The starting design was a helical minibinder of 90 residues that lay against a bacterial DUF433 domain-containing protein, making most of its contacts through its second helix and the rest through its third. All structures and binding changes described here were computed, not observed in an experiment.

Target sequence: MTNPLLARITSDPAIFGGKPIIRGQRFAVEHLLGYLSAGMSEAELLEQFPFLEPDDVKAALLYAGKLSGMTRMSGAAVGAASEEAEAPAR

Starting design: PGNGTPEDYEEAMSLYKSIIKDADAALAEAKAVPRPSKALLDRLALIAFRIAALLNMIKQKGIDFPPEKIAELRRKHKLLLKTIEEAEAQ

Here is the predicted structure of the unmutated complex.
Amino acid sequence: MTNPLLARITSDPAIFGGKPIIRGQRFAVEHLLGYLSAGMSEAELLEQFPFLEPDDVKAALLYAGKLSGMTRMSGAAVGAASEEAEAPAR
Amino acid sequence: PGNGTPEDYEEAMSLYKSIIKDADAALAEAKAVPRPSKALLDRLALIAFRIAALLNMIKQKGIDFPPEKIAELRRKHKLLLKTIEEAEAQ
């Protein structure tokens, strides 16, 4: 049986083109992980986005961990490690 | 000047100007229609995310940013999230 936290990760073609989102909200896993990587605390996230729950943060991390275990980085992507930091989130 | 550098201040000011312009345009589009499109809702959400990121950057780097602009960012952030919430409730 899959970890029940993963049930919090959903997709909807009408929201961000079907990207992984949190419980049907217009808030993607990539956005949440972006804030964590930028140093925003869980407390600040929950304050800025009142629809979020603490288990959503755990779910997003679990989801990302599973994806990283399934995917290989290409040689080109490895060479441009800092390029992600320069591309703005739109 | 606190912990932020002049370069950090200029970066924050540049982001602020771009974000406010985009927020005003997107909010005006949403107001002009009874039901914002999926793409417009995505755009509103992404702008709200950019506001939260800018506020976090200002805080993390200790940038002495004008308090009235910080207040404006907070108001538009709440307004963007509220606009999405209301559109999705209907």

At one end of helix 2, the binder's Asp42 formed a salt bridge with target Arg26, as did Glu88 from helix 3. In the middle, binder Phe49 sat among the target's Phe16, Phe27, His31 and Phe49 (both chains had a phenylalanine at that number). At the far end, binder Lys59 paired with target Glu44, while His77 of helix 3 hydrogen-bonded to target Gln48.

In the first variant, phenylalanine in place of Asn56 and lysine in place of Gln60 were predicted to favor complex formation. Asn56 had touched target Met40 and hydrogen-bonded to the backbone of target Ala38, whereas the new ring lay across the target's Ala38, Gly39, Met40 and Glu44. Position 60 moved its hydrogen bond from the target's Gly39 backbone to that of Ala38. Together the mutations may have covered more of this surface while keeping Ala38 bonded. The variant became the template, the best design so far and the basis for further mutation.

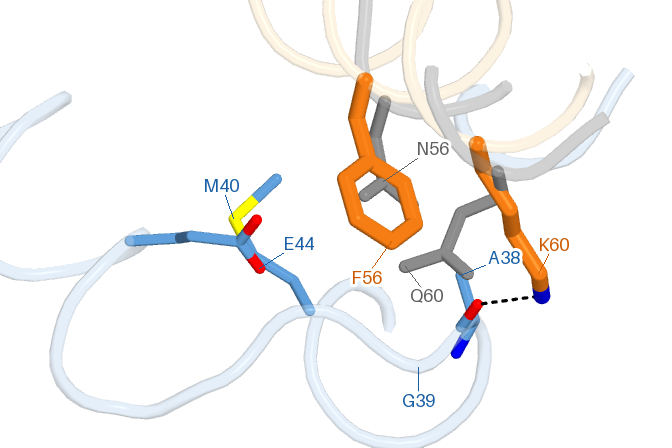
Phenylalanine in place of Asn56 and lysine in place of Gln60 beside target Ala38, Gly39, Met40 and Glu44, with old side chains gray, new ones orange and target residues blue. Each close-up shows one of several predicted models, with close polar atoms joined by dashes; the text counts only contacts that most of the models share.

The takeaway for valine in place of Ala52 was that predicted binding improved. Alanine, on helix 2, had touched the target's Tyr35 and Phe49; valine kept both and also reached its Met40 and Gln48. A slightly larger nonpolar group apparently filled spare room, and Val52 joined the template.

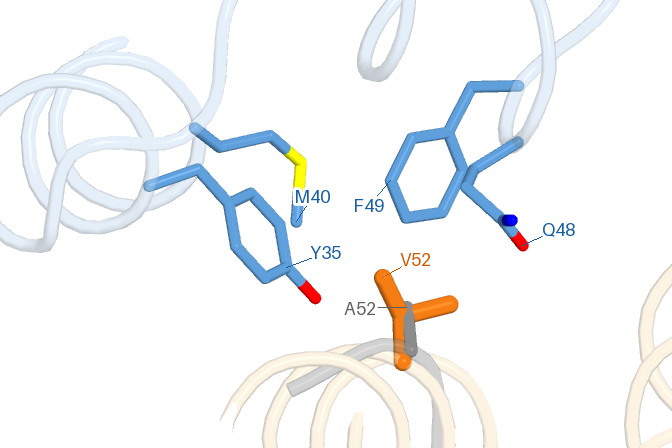
Valine in place of Ala52, with target Tyr35, Met40, Gln48 and Phe49.

The summary for phenylalanine in place of Asp42 with isoleucine in place of Leu46 was a large predicted setback. Both original residues had rested on target Phe16, and Asp42 had bonded to its backbone as well as pairing with target Arg26. The variant could not be placed reliably on the target. Phenylalanine can make neither polar interaction, a plausible cause, although the isoleucine may have contributed.

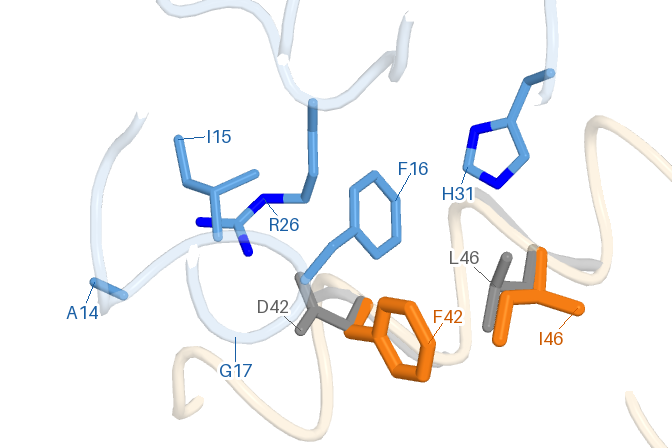
Phenylalanine in place of Asp42 and isoleucine in place of Leu46, laid onto the template's pose near target Phe16, Arg26 and His31.

Honestly, the mutant with isoleucine in place of Ala45 and valine in place of Ala53 looked like a long step backward in the predictions. Ile45 touched target Phe16 and Arg26 just as alanine had, and Val53 leaned on target Tyr35, which Ala53 had only grazed. However, binder Phe49 traded target Phe16 for Tyr35, binder Phe56 lost target Ala38, and binder Lys38 came near the like charge of target Arg26. The added bulk may have shifted helix 2.

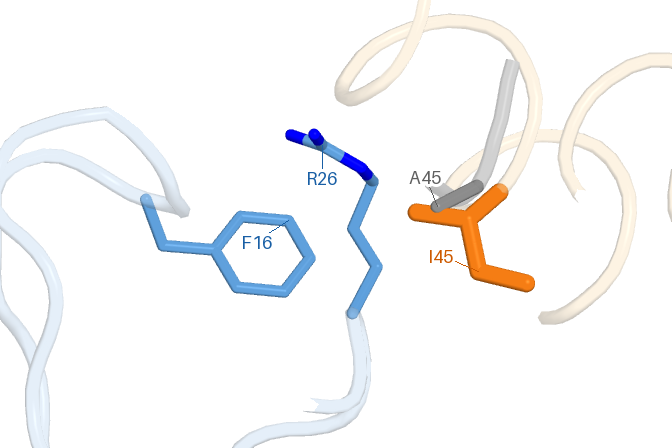
Isoleucine in place of Ala45, with target Phe16 and Arg26.

Isoleucine in place of Val52 with threonine in place of Phe56 was expected to strongly disfavor complex formation. Ile52 lost target Met40, while Thr56 touched only that residue, giving up the ring's contacts with target Ala38 and Gly39. Binder Lys60 moved its bond to target Gly39, and binder His77 lost its bond to the target's Gln48 backbone. Threonine was probably too small to cover this patch, and isoleucine may also have fitted poorly.

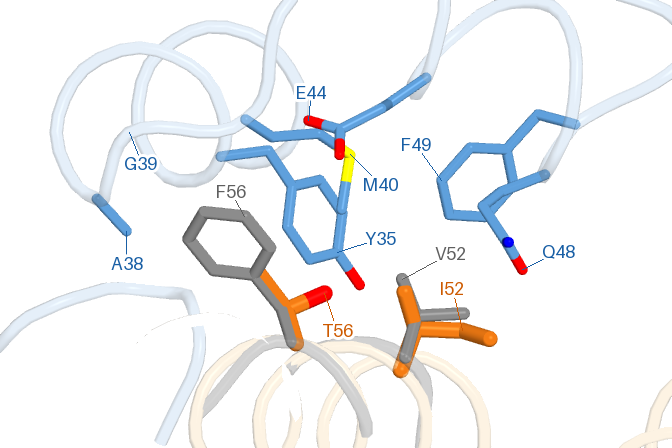
Isoleucine in place of Val52 and threonine in place of Phe56, with target Tyr35, Ala38, Gly39, Met40 and Gln48.

For asparagine in place of Asp64, the takeaway was that modelled binding held steady. Neither side chain made lasting contact with the target from this binder loop, which probably explains why removing the charge mattered little. The template kept Asp64.

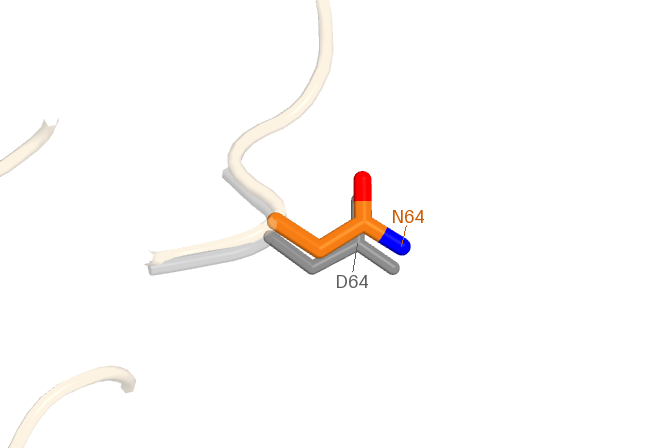
Asparagine in place of Asp64, with no target residue near enough to draw.

Aspartate in place of Leu41 with tyrosine in place of Leu46 amounted to a major predicted setback. These helix 2 leucines had rested on target Arg26 and Phe16, respectively, and no dependable arrangement of the complex emerged without them. An acid beside arginine can look attractive, but arginine also has a hydrocarbon stem that leucine can cover. Either mutation, or both, could have been responsible.

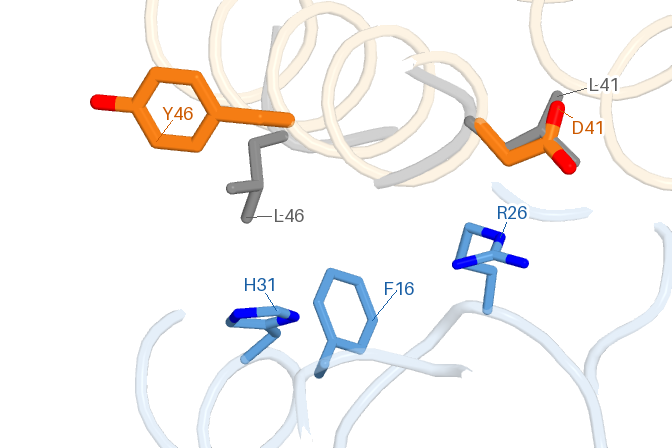
Tyrosine in place of Leu46 and aspartate in place of Leu41, with target Phe16, Arg26 and His31.

Frankly, the variant with glutamate in place of Lys38 and tyrosine in place of Asp42 looked far worse as modelled. Lys38 had touched target Ala14, and Asp42 had linked the target's Phe16 backbone and Arg26. The new complex was too uncertain to interpret, but the result echoed the earlier exchange of Asp42 for an aromatic ring.

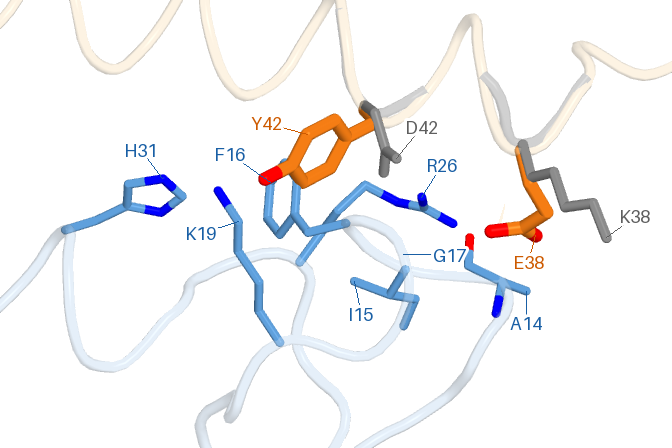
Tyrosine in place of Asp42 and glutamate in place of Lys38, laid onto the template's pose near target Ala14, Phe16 and Arg26.

Glutamine in place of Ala45 with isoleucine in place of Lys60 was predicted to disfavor complex formation. Gln45 still touched target Phe16 and Arg26, but Ile60, whose side chain cannot donate a hydrogen bond, lost hold of target Ala38. Binder Val52 lost target Met40, and binder His77 its bond to the target backbone. As with Ile45, binder Phe49 traded target Phe16 for Tyr35, hinting that position 45 had little room to spare.

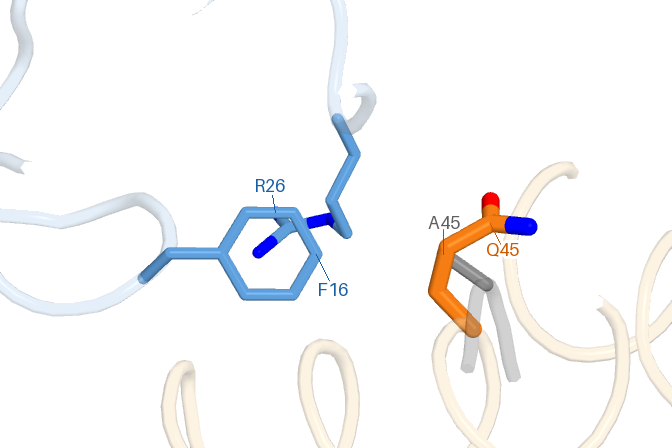
Glutamine in place of Ala45, with target Phe16 and Arg26.

The takeaway for aspartate in place of the binder's Phe49 was that computed binding deteriorated sharply. Aspartate touched and hydrogen-bonded to target Tyr35, but gave up the ring's packing against the target's Phe16, Phe27, His31 and Phe49. Burying a charge means stripping away its water, and in this largely aromatic patch the new hydrogen bond probably could not repay that cost.

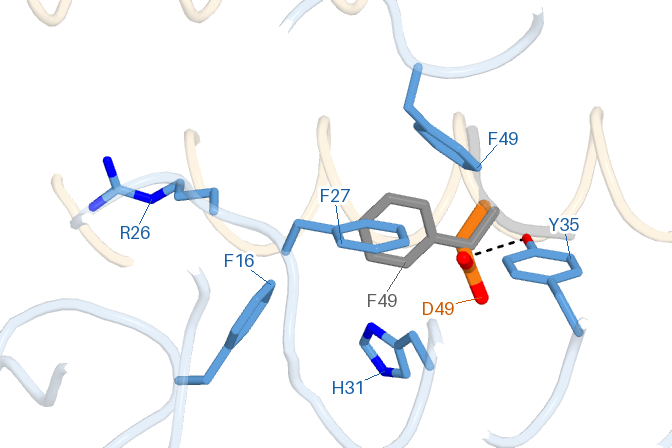
Aspartate in place of binder Phe49, with target Phe16, Phe27, His31, Tyr35 and Phe49.

The summary for tryptophan in place of the binder's Phe49 was a predicted setback, though a smaller one. Tryptophan kept the target's Phe27, His31 and Phe49, reached its Phe51 and bonded to its Arg26 backbone, but lost its Phe16. Binder Val52 also lost target Met40, and binder His77 its bond to the target's Gln48 backbone. The larger ring seemingly gained contacts at its neighbors' expense.

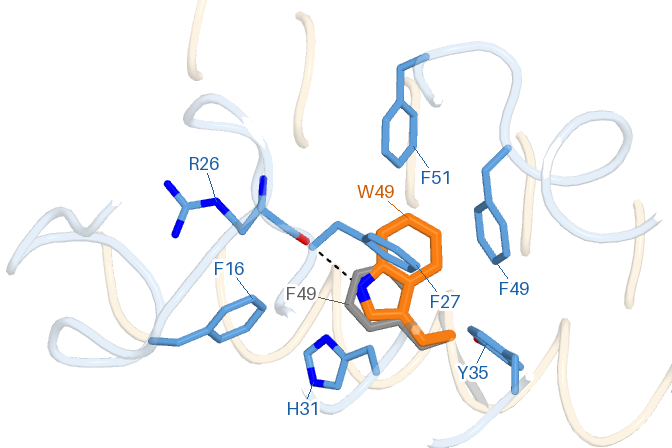
Tryptophan in place of binder Phe49, with the old binder laid onto the new pose near target Arg26, Phe27, His31, Phe49 and Phe51.

Honestly, asparagine in place of Asp42 with tyrosine in place of Leu81 looked like a step backward for predicted binding. Asn42 reduced the salt bridge with target Arg26 to a hydrogen bond and switched its backbone partner from target Phe16 to Ala14, while binder Ala45 lost its packing. On helix 3, Tyr81 settled against target Phe49 and Phe51, where leucine had made only glancing contact with the target. The lost charge may have outweighed this new packing, though neither mutation was tested alone.

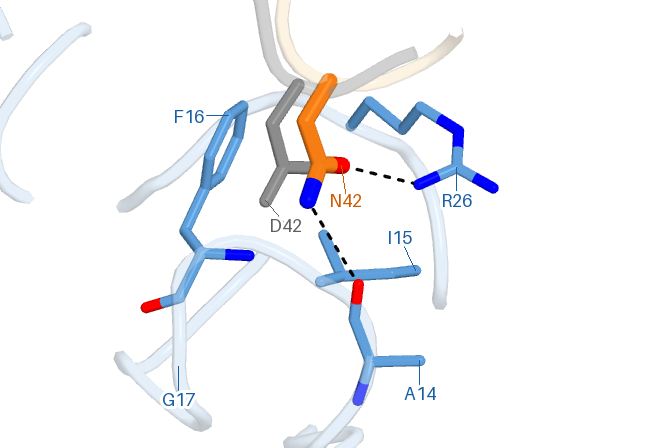
Asparagine in place of Asp42, with target Ala14, Phe16 and Arg26.

Arginine in place of Lys38 was expected to leave complex formation essentially unaffected. Both side chains are long and positive, and both rested on target Ala14, so the target probably met much the same surface. The template stayed as it was.

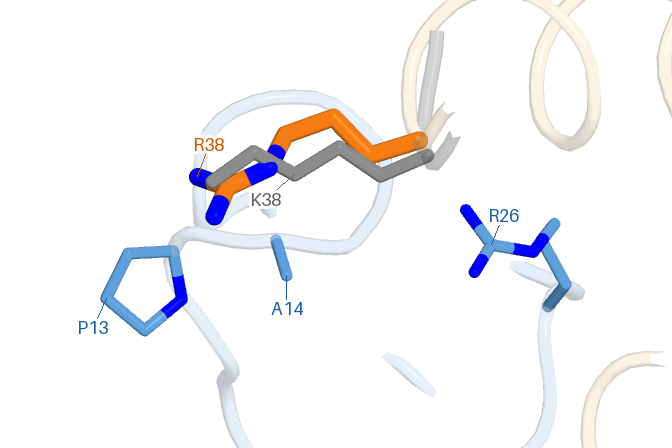
Arginine in place of Lys38, with target Pro13, Ala14 and Arg26.

For asparagine in place of Lys38 with valine in place of binder Phe49, the takeaway was that predicted binding improved. Asn38 kept target Ala14 and added a hydrogen bond to target Arg26, while removing a positive charge from its vicinity. Val49 held the target's Phe27 and His31 but lost its Phe16 and Phe49; elsewhere, binder Asp42 gained target Ile15 and binder Val52 lost target Met40. Valine, nonpolar unlike aspartate and compact unlike tryptophan, may have helped or merely been tolerated. Both mutations entered the template.

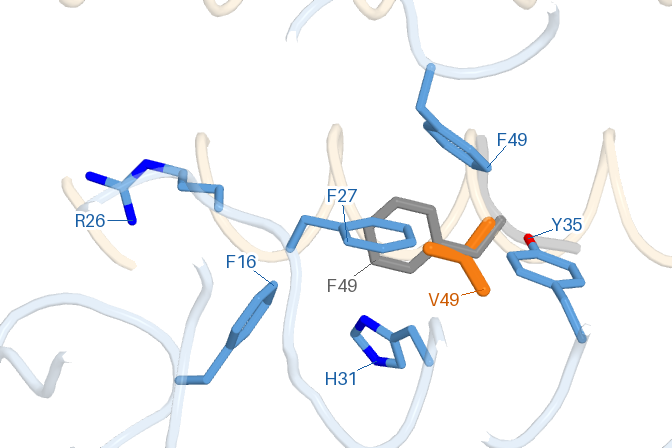
Valine in place of binder Phe49, with target Phe16, Phe27, His31, Tyr35 and Phe49.

Phenylalanine in place of Asp42 with leucine in place of Val52 added up to a severe predicted setback. The mutations removed the acid that held target Phe16 and Arg26 and enlarged the residue against target Tyr35, Gln48 and Phe49. As with the other variants carrying a ring at position 42, no trustworthy placement emerged, which cast suspicion on that shared change.

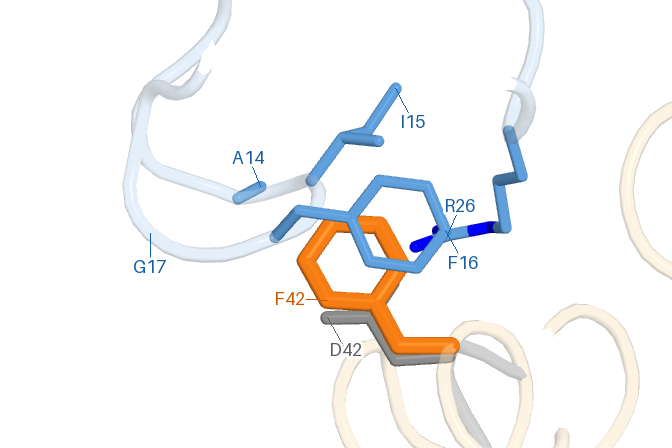
Phenylalanine in place of Asp42, laid onto the template's pose near target Ile15, Phe16 and Arg26.

In all honesty, the mutant with valine in place of Leu46 and aspartate in place of Glu88 looked like a wash in the predictions. Val46 still touched target Phe16, and Asp88 still paired with target Arg26, which binder Ile84 now also reached. The shorter side chains apparently did the same jobs, and neither was carried forward.

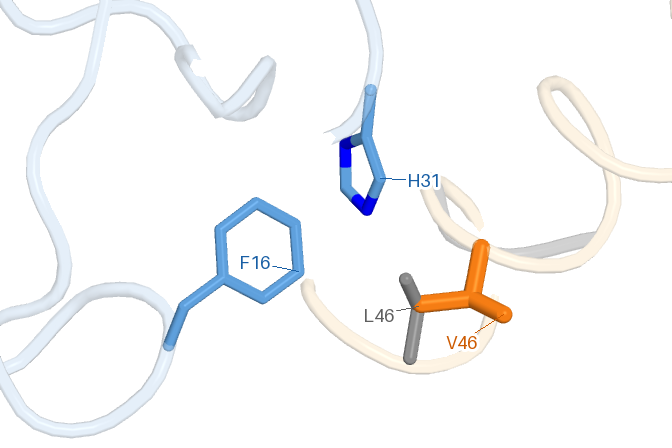
Valine in place of Leu46, with target Phe16 and His31.

Glutamate in place of Asn38 with leucine in place of Val52 was computed to strongly disfavor complex formation. Locally both gained something: Glu38 turned the hydrogen bond with target Arg26 into a salt bridge, and Leu52 added target Met40. Yet binder Val49 lost target Phe27, and binder His77 lost the target's Phe49 and Gln48 backbone. Leucine may have propped the surfaces apart, although an effect of the glutamate could not be excluded.

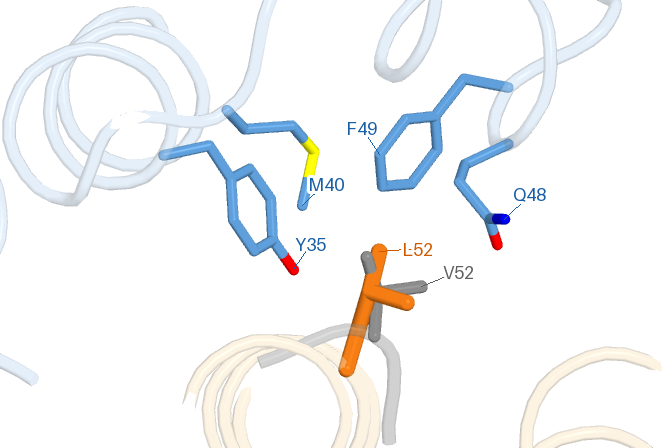
Leucine in place of Val52, with target Tyr35, Met40, Gln48 and Phe49.

The takeaway for phenylalanine in place of Leu46 was that predicted binding held steady. The ring left target Phe16 for target His31, Ala89 and Arg90, and binder Ala45 lost Phe16 too. Gains and losses seemingly cancelled, and the template kept leucine.

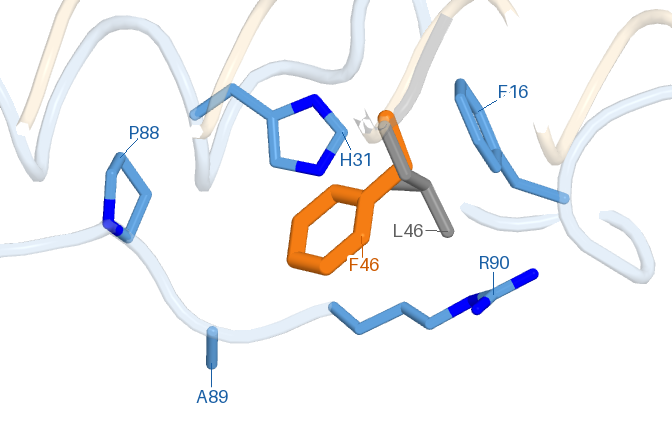
Phenylalanine in place of Leu46, with target Phe16, His31, Ala89 and Arg90.

The best design overall carried the new residues Asn38, Val49, Val52, Phe56 and Lys60, all on helix 2. It was predicted to bind far better than the start, with a confidently modelled interface.

Final design: PGNGTPEDYEEAMSLYKSIIKDADAALAEAKAVPRPSNALLDRLALIAVRIVALLFMIKKKGIDFPPEKIAELRRKHKLLLKTIEEAEAQ

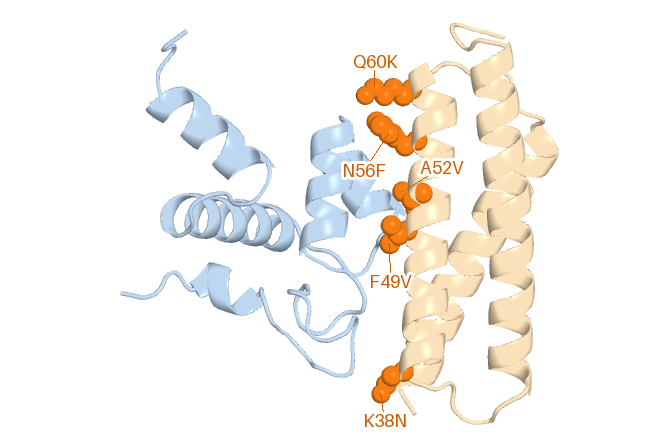
The whole final complex, with the target pale blue, the binder pale orange and the side chains that differ from the start as orange spheres.

Around the target's Phe16 and Arg26, the predictions favored a binder with aspartate at 42, supported by Leu41, a small Ala45, a neutral polar Asn38 and an acid at 88. Every variant that replaced Asp42, enlarged Ala45 or put an acid at 38 or 41 fared worse, though each carried a second mutation. Binder position 46 was more forgiving, accepting valine or phenylalanine.

In the target's aromatic center, the predictions favored moderately sized nonpolar side chains: valine or phenylalanine at binder position 49, avoiding aspartate and tryptophan, and valine at 52, where alanine did less well and leucine and isoleucine appeared only in much poorer variants. Toward target Ala38 and Met40, they favored the broad ring of binder Phe56 together with the hydrogen-bond donor Lys60, while binder Lys59 and His77 retained their links to target Glu44 and Gln48. Across the site, added bulk tended to improve predicted binding only where the neighboring contacts survived it.